Our target is an RNase H type-1 domain-containing protein from Brassica.

Target sequence: MPEETTLCNTDAAWNPSSREAGLGWIFSTHETSTFQGSQFQTHVQSAIAAEALAVRAALTHAIHLGVIKIWLRSDSLGLIRAIASVSKPKNLHGILLDIEALSSSFSFCCFSFTPRESNGLADSVAKASLCNMNPLGPGPRNDSFSALWKFS

Starting binder: EVLMRFRPNMSPEEVKRQVRLVLRRLYEEDPDLDLDVDLIYPDGTIKHSELDRGDDDDDFDDFFESDDFRSFLDAIPGSNDEDAVFWLDFRRRQ

Computed backbone of the complex, before any changes:
């Protein structure tokens, strides 16, 4: 692993009924340092789209923090394979192009699969983002809700 | 599965250095790892290759000296499109 590489784990929690997602990501350097981020997102069409949005948000945040070397891990093997695909799935096309463009900001950029058993912190952050938007309801209710958590 | 991104402004030496560091990390985690390798060009061309670690190949010289990898390295600085993206995809062989 390149020196001074930031490790990043991403995950998303997607509610198929409400089409809402909580996005979560964890940065670490030197094995112990951590920063994290999360974002609530509406109108998310699928679980893999939610995962792709989490990757995009994490890369955007990393660039803002001045990270230049990143190794990003996701528990979505389908997403990892889609990032390098020349024939990008139409439902992911814009998100994947954004990911590709953002990756140009890094001198080292690597994506890899990680088992869900190893991705628990990112999962917890993602779930908290989804649950905090509806603290008392049986699930998310406001399908037009948008900007309250907009800090990325 | 591990996916690496390369840009046309990267020197062949820097590409090799990054690949070697990634391979060392992967083999530290699984010393008996056998890998399928896809060399992915910006036009969508994919060269399928394999990486079999030899007993004394700590620097992965057989892979780096292979015709497919050397051709991939030569194509990176030859690209006229600064937005072109080259990918290297390491997959566990099942």

The structures and outcomes you'll follow were all predicted by a model, not measured, and real binding may differ.

The first candidate was S49->E, at a binder strand position with no lasting target contact. The model returned essentially unaltered binding, so the parent sequence, our best design so far, stayed. The glutamate found no steady partner either, which probably explains why.

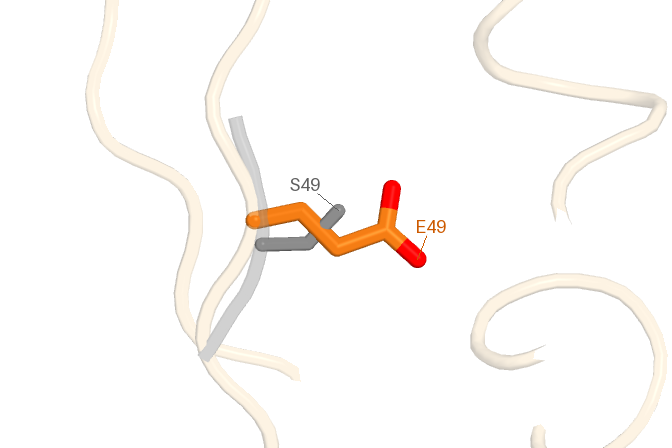
S49->E, with the old side chain gray and the new one orange; target residues, otherwise blue, are too distant to appear. Only one of the repeated predictions is pictured each time, with dashes for its possible hydrogen bonds; the description keeps to bonds found in a majority of the models.

Next came E1->Y. This loop glutamate lay against target L77 and I80, formed a salt bridge with R81, and shared a backbone hydrogen bond with F113. The binder's predicted hold was about unchanged, and the swap was dropped. Tyrosine replaced the salt bridge with packing against R81, while binder R7 lost its hydrogen bond to target S104. Gains and losses may have cancelled.

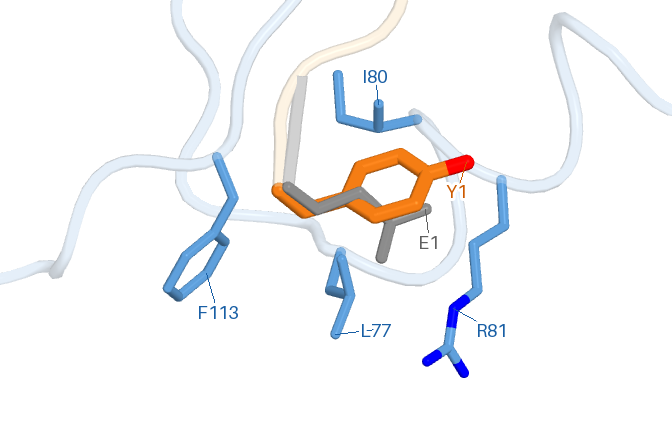
E1->Y, with target L77, I80, R81 and F113.

Q18->Y changed a glutamine in the binder's first helix that hydrogen-bonded to the backbone of target S107 and touched F108. This candidate was expected to bind on par with the parent sequence, which remained. Tyrosine gave up the hydrogen bond but reached target P2 as well as F108, perhaps in compensation. Binder R17 also ceased to sit near the like-charged target K69.

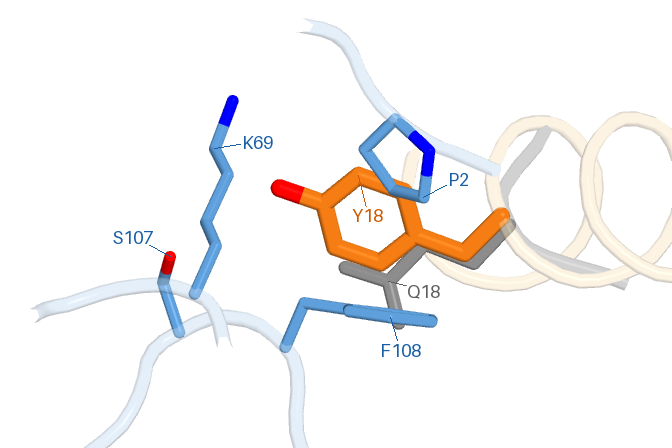
Q18->Y, with target P2, K69, S107 and F108.

On the same helix, V22->L enlarged a valine resting on target W71 and F108. Computed against the parent sequence, the outcome was strongly negative, and valine stayed. Leucine kept only W71. Binder M4 picked up target F108, but binder L3 lost target I83 and F111, suggesting that the extra bulk disturbed the wider fit.

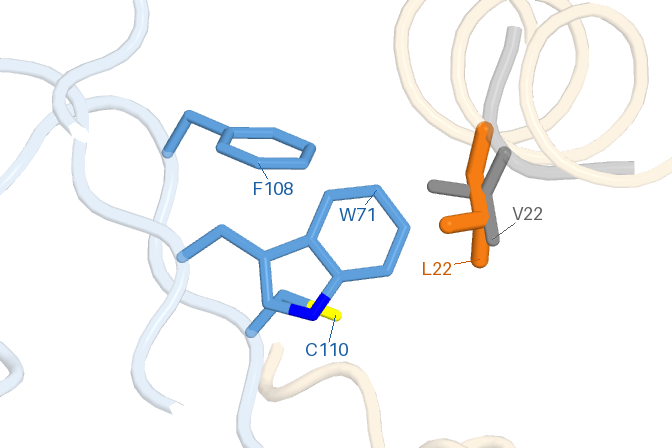
V22->L, with target W71, F108 and C110.

Then came a pair, R7->Y/W87->Y. The binder's loop arginine touched target S104 and hydrogen-bonded to its backbone, while its strand tryptophan covered target I83, A84 and F111. By the prediction, the pair left the binder attached far less tightly, and it was discarded. Y7 had no stable contact, and Y87 fell short of F111. Either loss could have mattered.

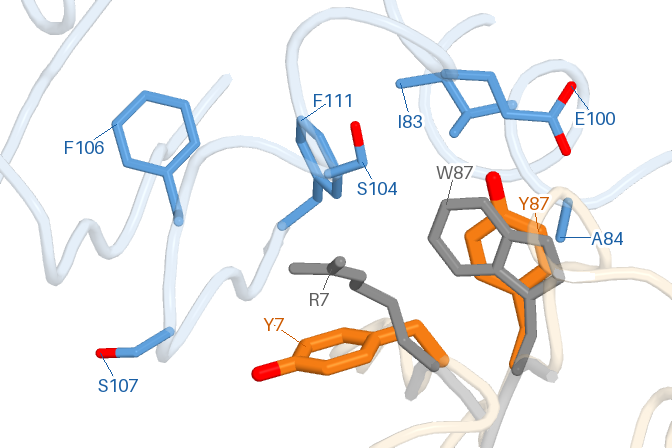
R7->Y/W87->Y, with target residues including I83, A84, S104 and F111.

Consider M4->Y/L21->Y. Binder M4, on the first strand, only grazed target F108, C109 and C110. Binder L21, on the helix, met target M1 and P2, with a backbone hydrogen bond to M1. The short version: no real change predicted, and neither swap kept. Y4 now leaned on target F108, and Y21 on W71 and F108, apparently trading one patch for another.

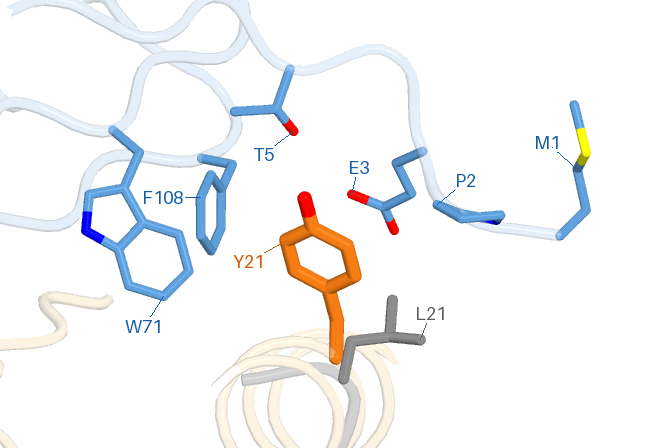
L21->Y, with target residues including M1, P2, W71 and F108.

L3->D altered a first-strand leucine that nestled against target I83, A84 and F111 and paired its backbone with F111. The model reported greatly impaired binding, so leucine stayed. This candidate could not be placed on the target with confidence. A plausible reason is the cost of burying a charge against a nonpolar patch.

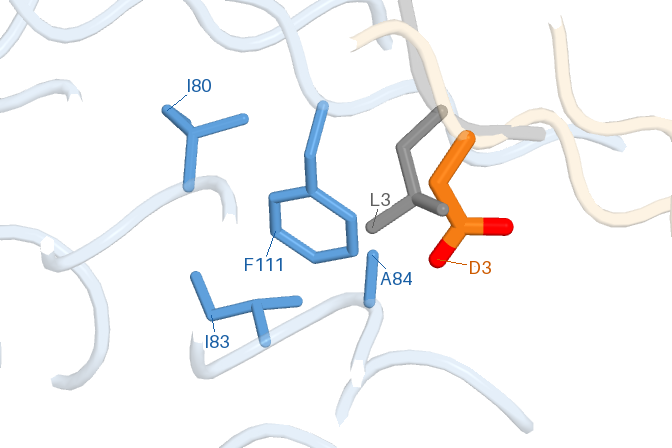
L3->D, with target I80, I83, A84 and F111.

Q18->I returned to the binder glutamine that met target S107 and F108. The modelled hold loosened sharply, and the parent sequence stood. Isoleucine touched F108 without bonding to S107; binder M4 gained target C110, and binder E1 lost target L77. Remember that tyrosine had shed the same hydrogen bond harmlessly, so that loss alone doesn't explain the result.

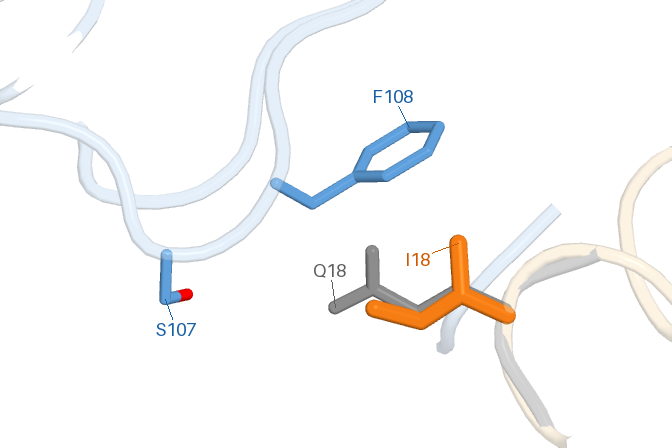
Q18->I, with target S107 and F108.

L3->A shortened the binder leucine lying on target I83, A84 and F111. This candidate was expected to bind far more weakly than the parent sequence and was set aside. The backbone bond to F111 survived, but the side-chain packing vanished. Together with the aspartate result, that suggests this position needed nonpolar bulk.

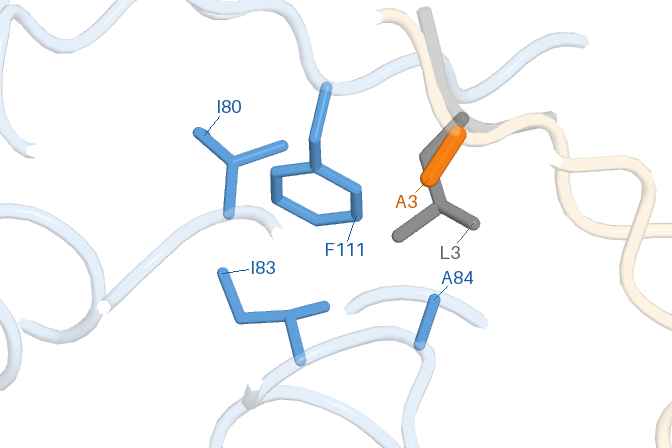
L3->A, with target I80, I83, A84 and F111.

In Q18->F/G44->L, the binder glutamine beside target S107 and F108 changed along with a strand glycine that just brushed target V86. The computed effect on binding was heavily negative, and neither swap went forward. F18 touched only F108, and L44 had no regular partner. Binder M4 gained target C110, but binder E1 and V2 lost target L77 and W71, respectively. The binder may have shifted, though we can't say which swap was responsible.

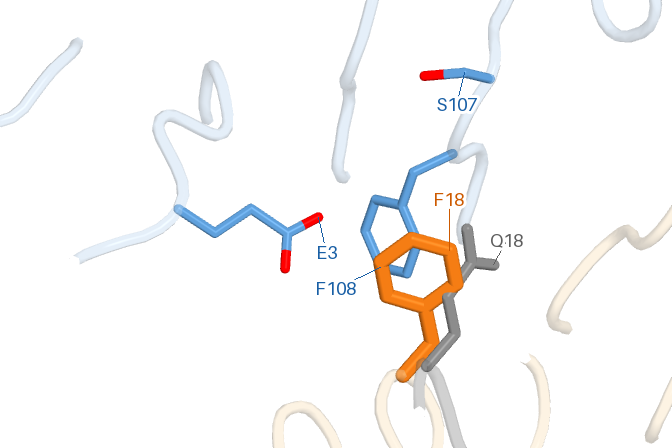
Q18->F, with target E3, S107 and F108.

V2->I/W87->I changed two binder strand residues: a valine against target W71 and S112, and the tryptophan over I83, A84 and F111. The pair was predicted to leave binding much looser and was rejected. No reliable bound arrangement emerged, so there were no contacts to explain the drop.

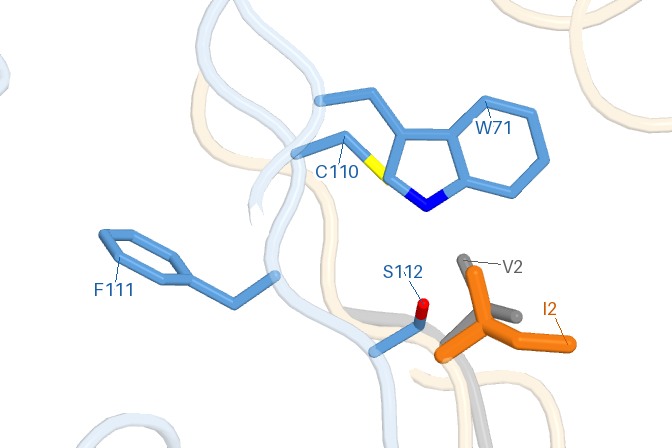
V2->I, with target W71, C110, F111 and S112.

V22->A/G44->S replaced the binder valine on target W71 and F108, plus the glycine skimming target V86. In short, the prediction was much worse binding, and the parent sequence stayed. Again the model couldn't settle on a placement. Alanine may have been too small for those aromatic rings, but the serine could also have contributed.

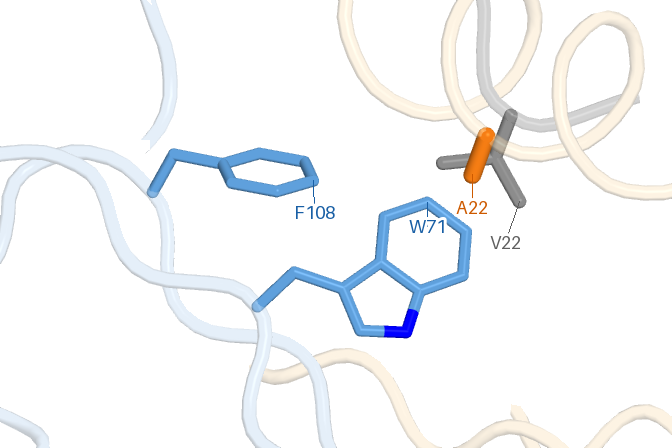
V22->A, with target W71 and F108.

E1->M revisited the binder glutamate that touched target L77 and I80 and paired its charge with R81. The model indicated improved binding, and this became the parent sequence. Methionine lay along L77, I80 and R81 and kept the backbone bond to target F113. Tyrosine had reached the same residues without benefit, so perhaps a flexible nonpolar chain fitted better than a rigid ring.

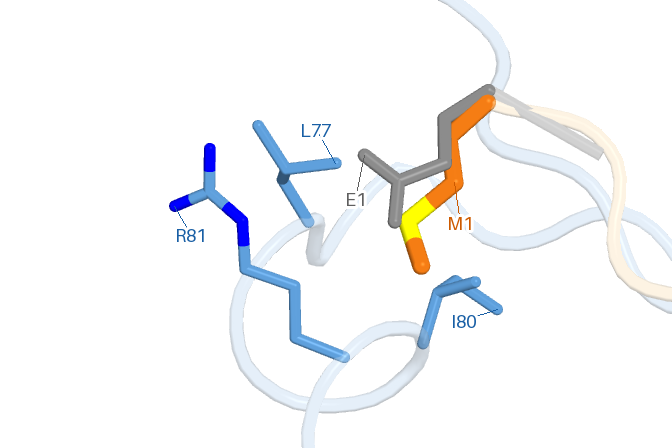
E1->M, with target L77, I80 and R81.

On that background, M4->V changed the binder methionine at the fringe of target F108, C109 and C110. The predicted grip was much the same, and the swap wasn't retained. Valine stayed equally peripheral, which may explain the tolerance. Binder L21 lost its contact with target M1 at little apparent cost.

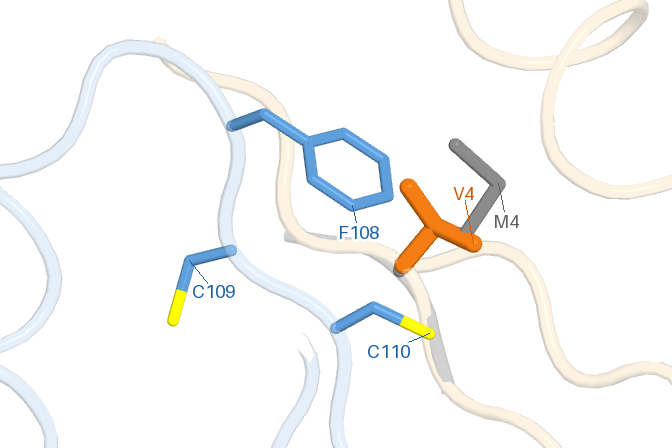
M4->V, with target F108, C109 and C110.

Q18->N/W87->Y shrank both the binder glutamine at target S107 and F108 and the tryptophan over target I83, A84 and F111. This candidate was expected to bind more strongly than the parent sequence, and it took over. N18 touched only F108, and Y87 only A84, so the contacts don't explain the gain, and neither swap can claim it alone. Since W87->Y had also accompanied R7->Y, that earlier drop may have owed more to replacing the arginine.

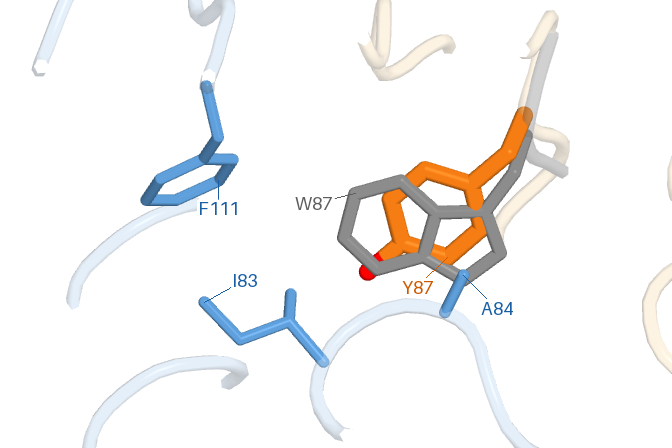
W87->Y, with target I83, A84 and F111.

The best design overall thus carried E1->M/Q18->N/W87->Y. It had a confidently modelled interface and was predicted to bind far better than the start.

Final binder: MVLMRFRPNMSPEEVKRNVRLVLRRLYEEDPDLDLDVDLIYPDGTIKHSELDRGDDDDDFDDFFESDDFRSFLDAIPGSNDEDAVFYLDFRRRQ

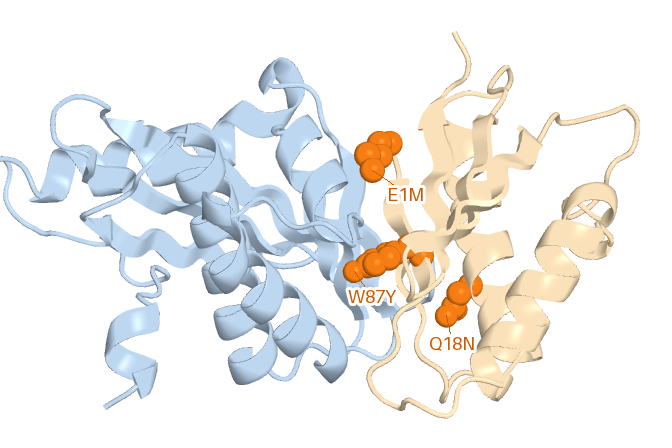
The final complex, with the target pale blue, the binder pale orange and the side chains from E1->M/Q18->N/W87->Y as orange spheres.

So what does this target want? The predictions favored a binder whose residues 1, 3 and 5 paired their backbones with target F113, F111 and C109. Along that stretch they favored methionine at position 1, against target L77, I80 and R81, and leucine at 3, filling the patch around I83, A84 and F111. Binder V2 remained against target W71, and binder R5 and R7 supplied hydrogen bonds around target S103 and S104. On the binder's helix, a compact valine at 22 suited target W71 and F108. A small polar asparagine at 18 and an aromatic tyrosine at 87 were favored as a pair, while positions 4, 21 and 49 tolerated the swaps tried.

The predictions argued against a charged or tiny side chain at binder position 3, leucine at 22 and isoleucine at 18. They also disfavored R7->Y/W87->Y, Q18->F/G44->L, V2->I/W87->I and V22->A/G44->S, though each of those warnings applied to the pair as a whole.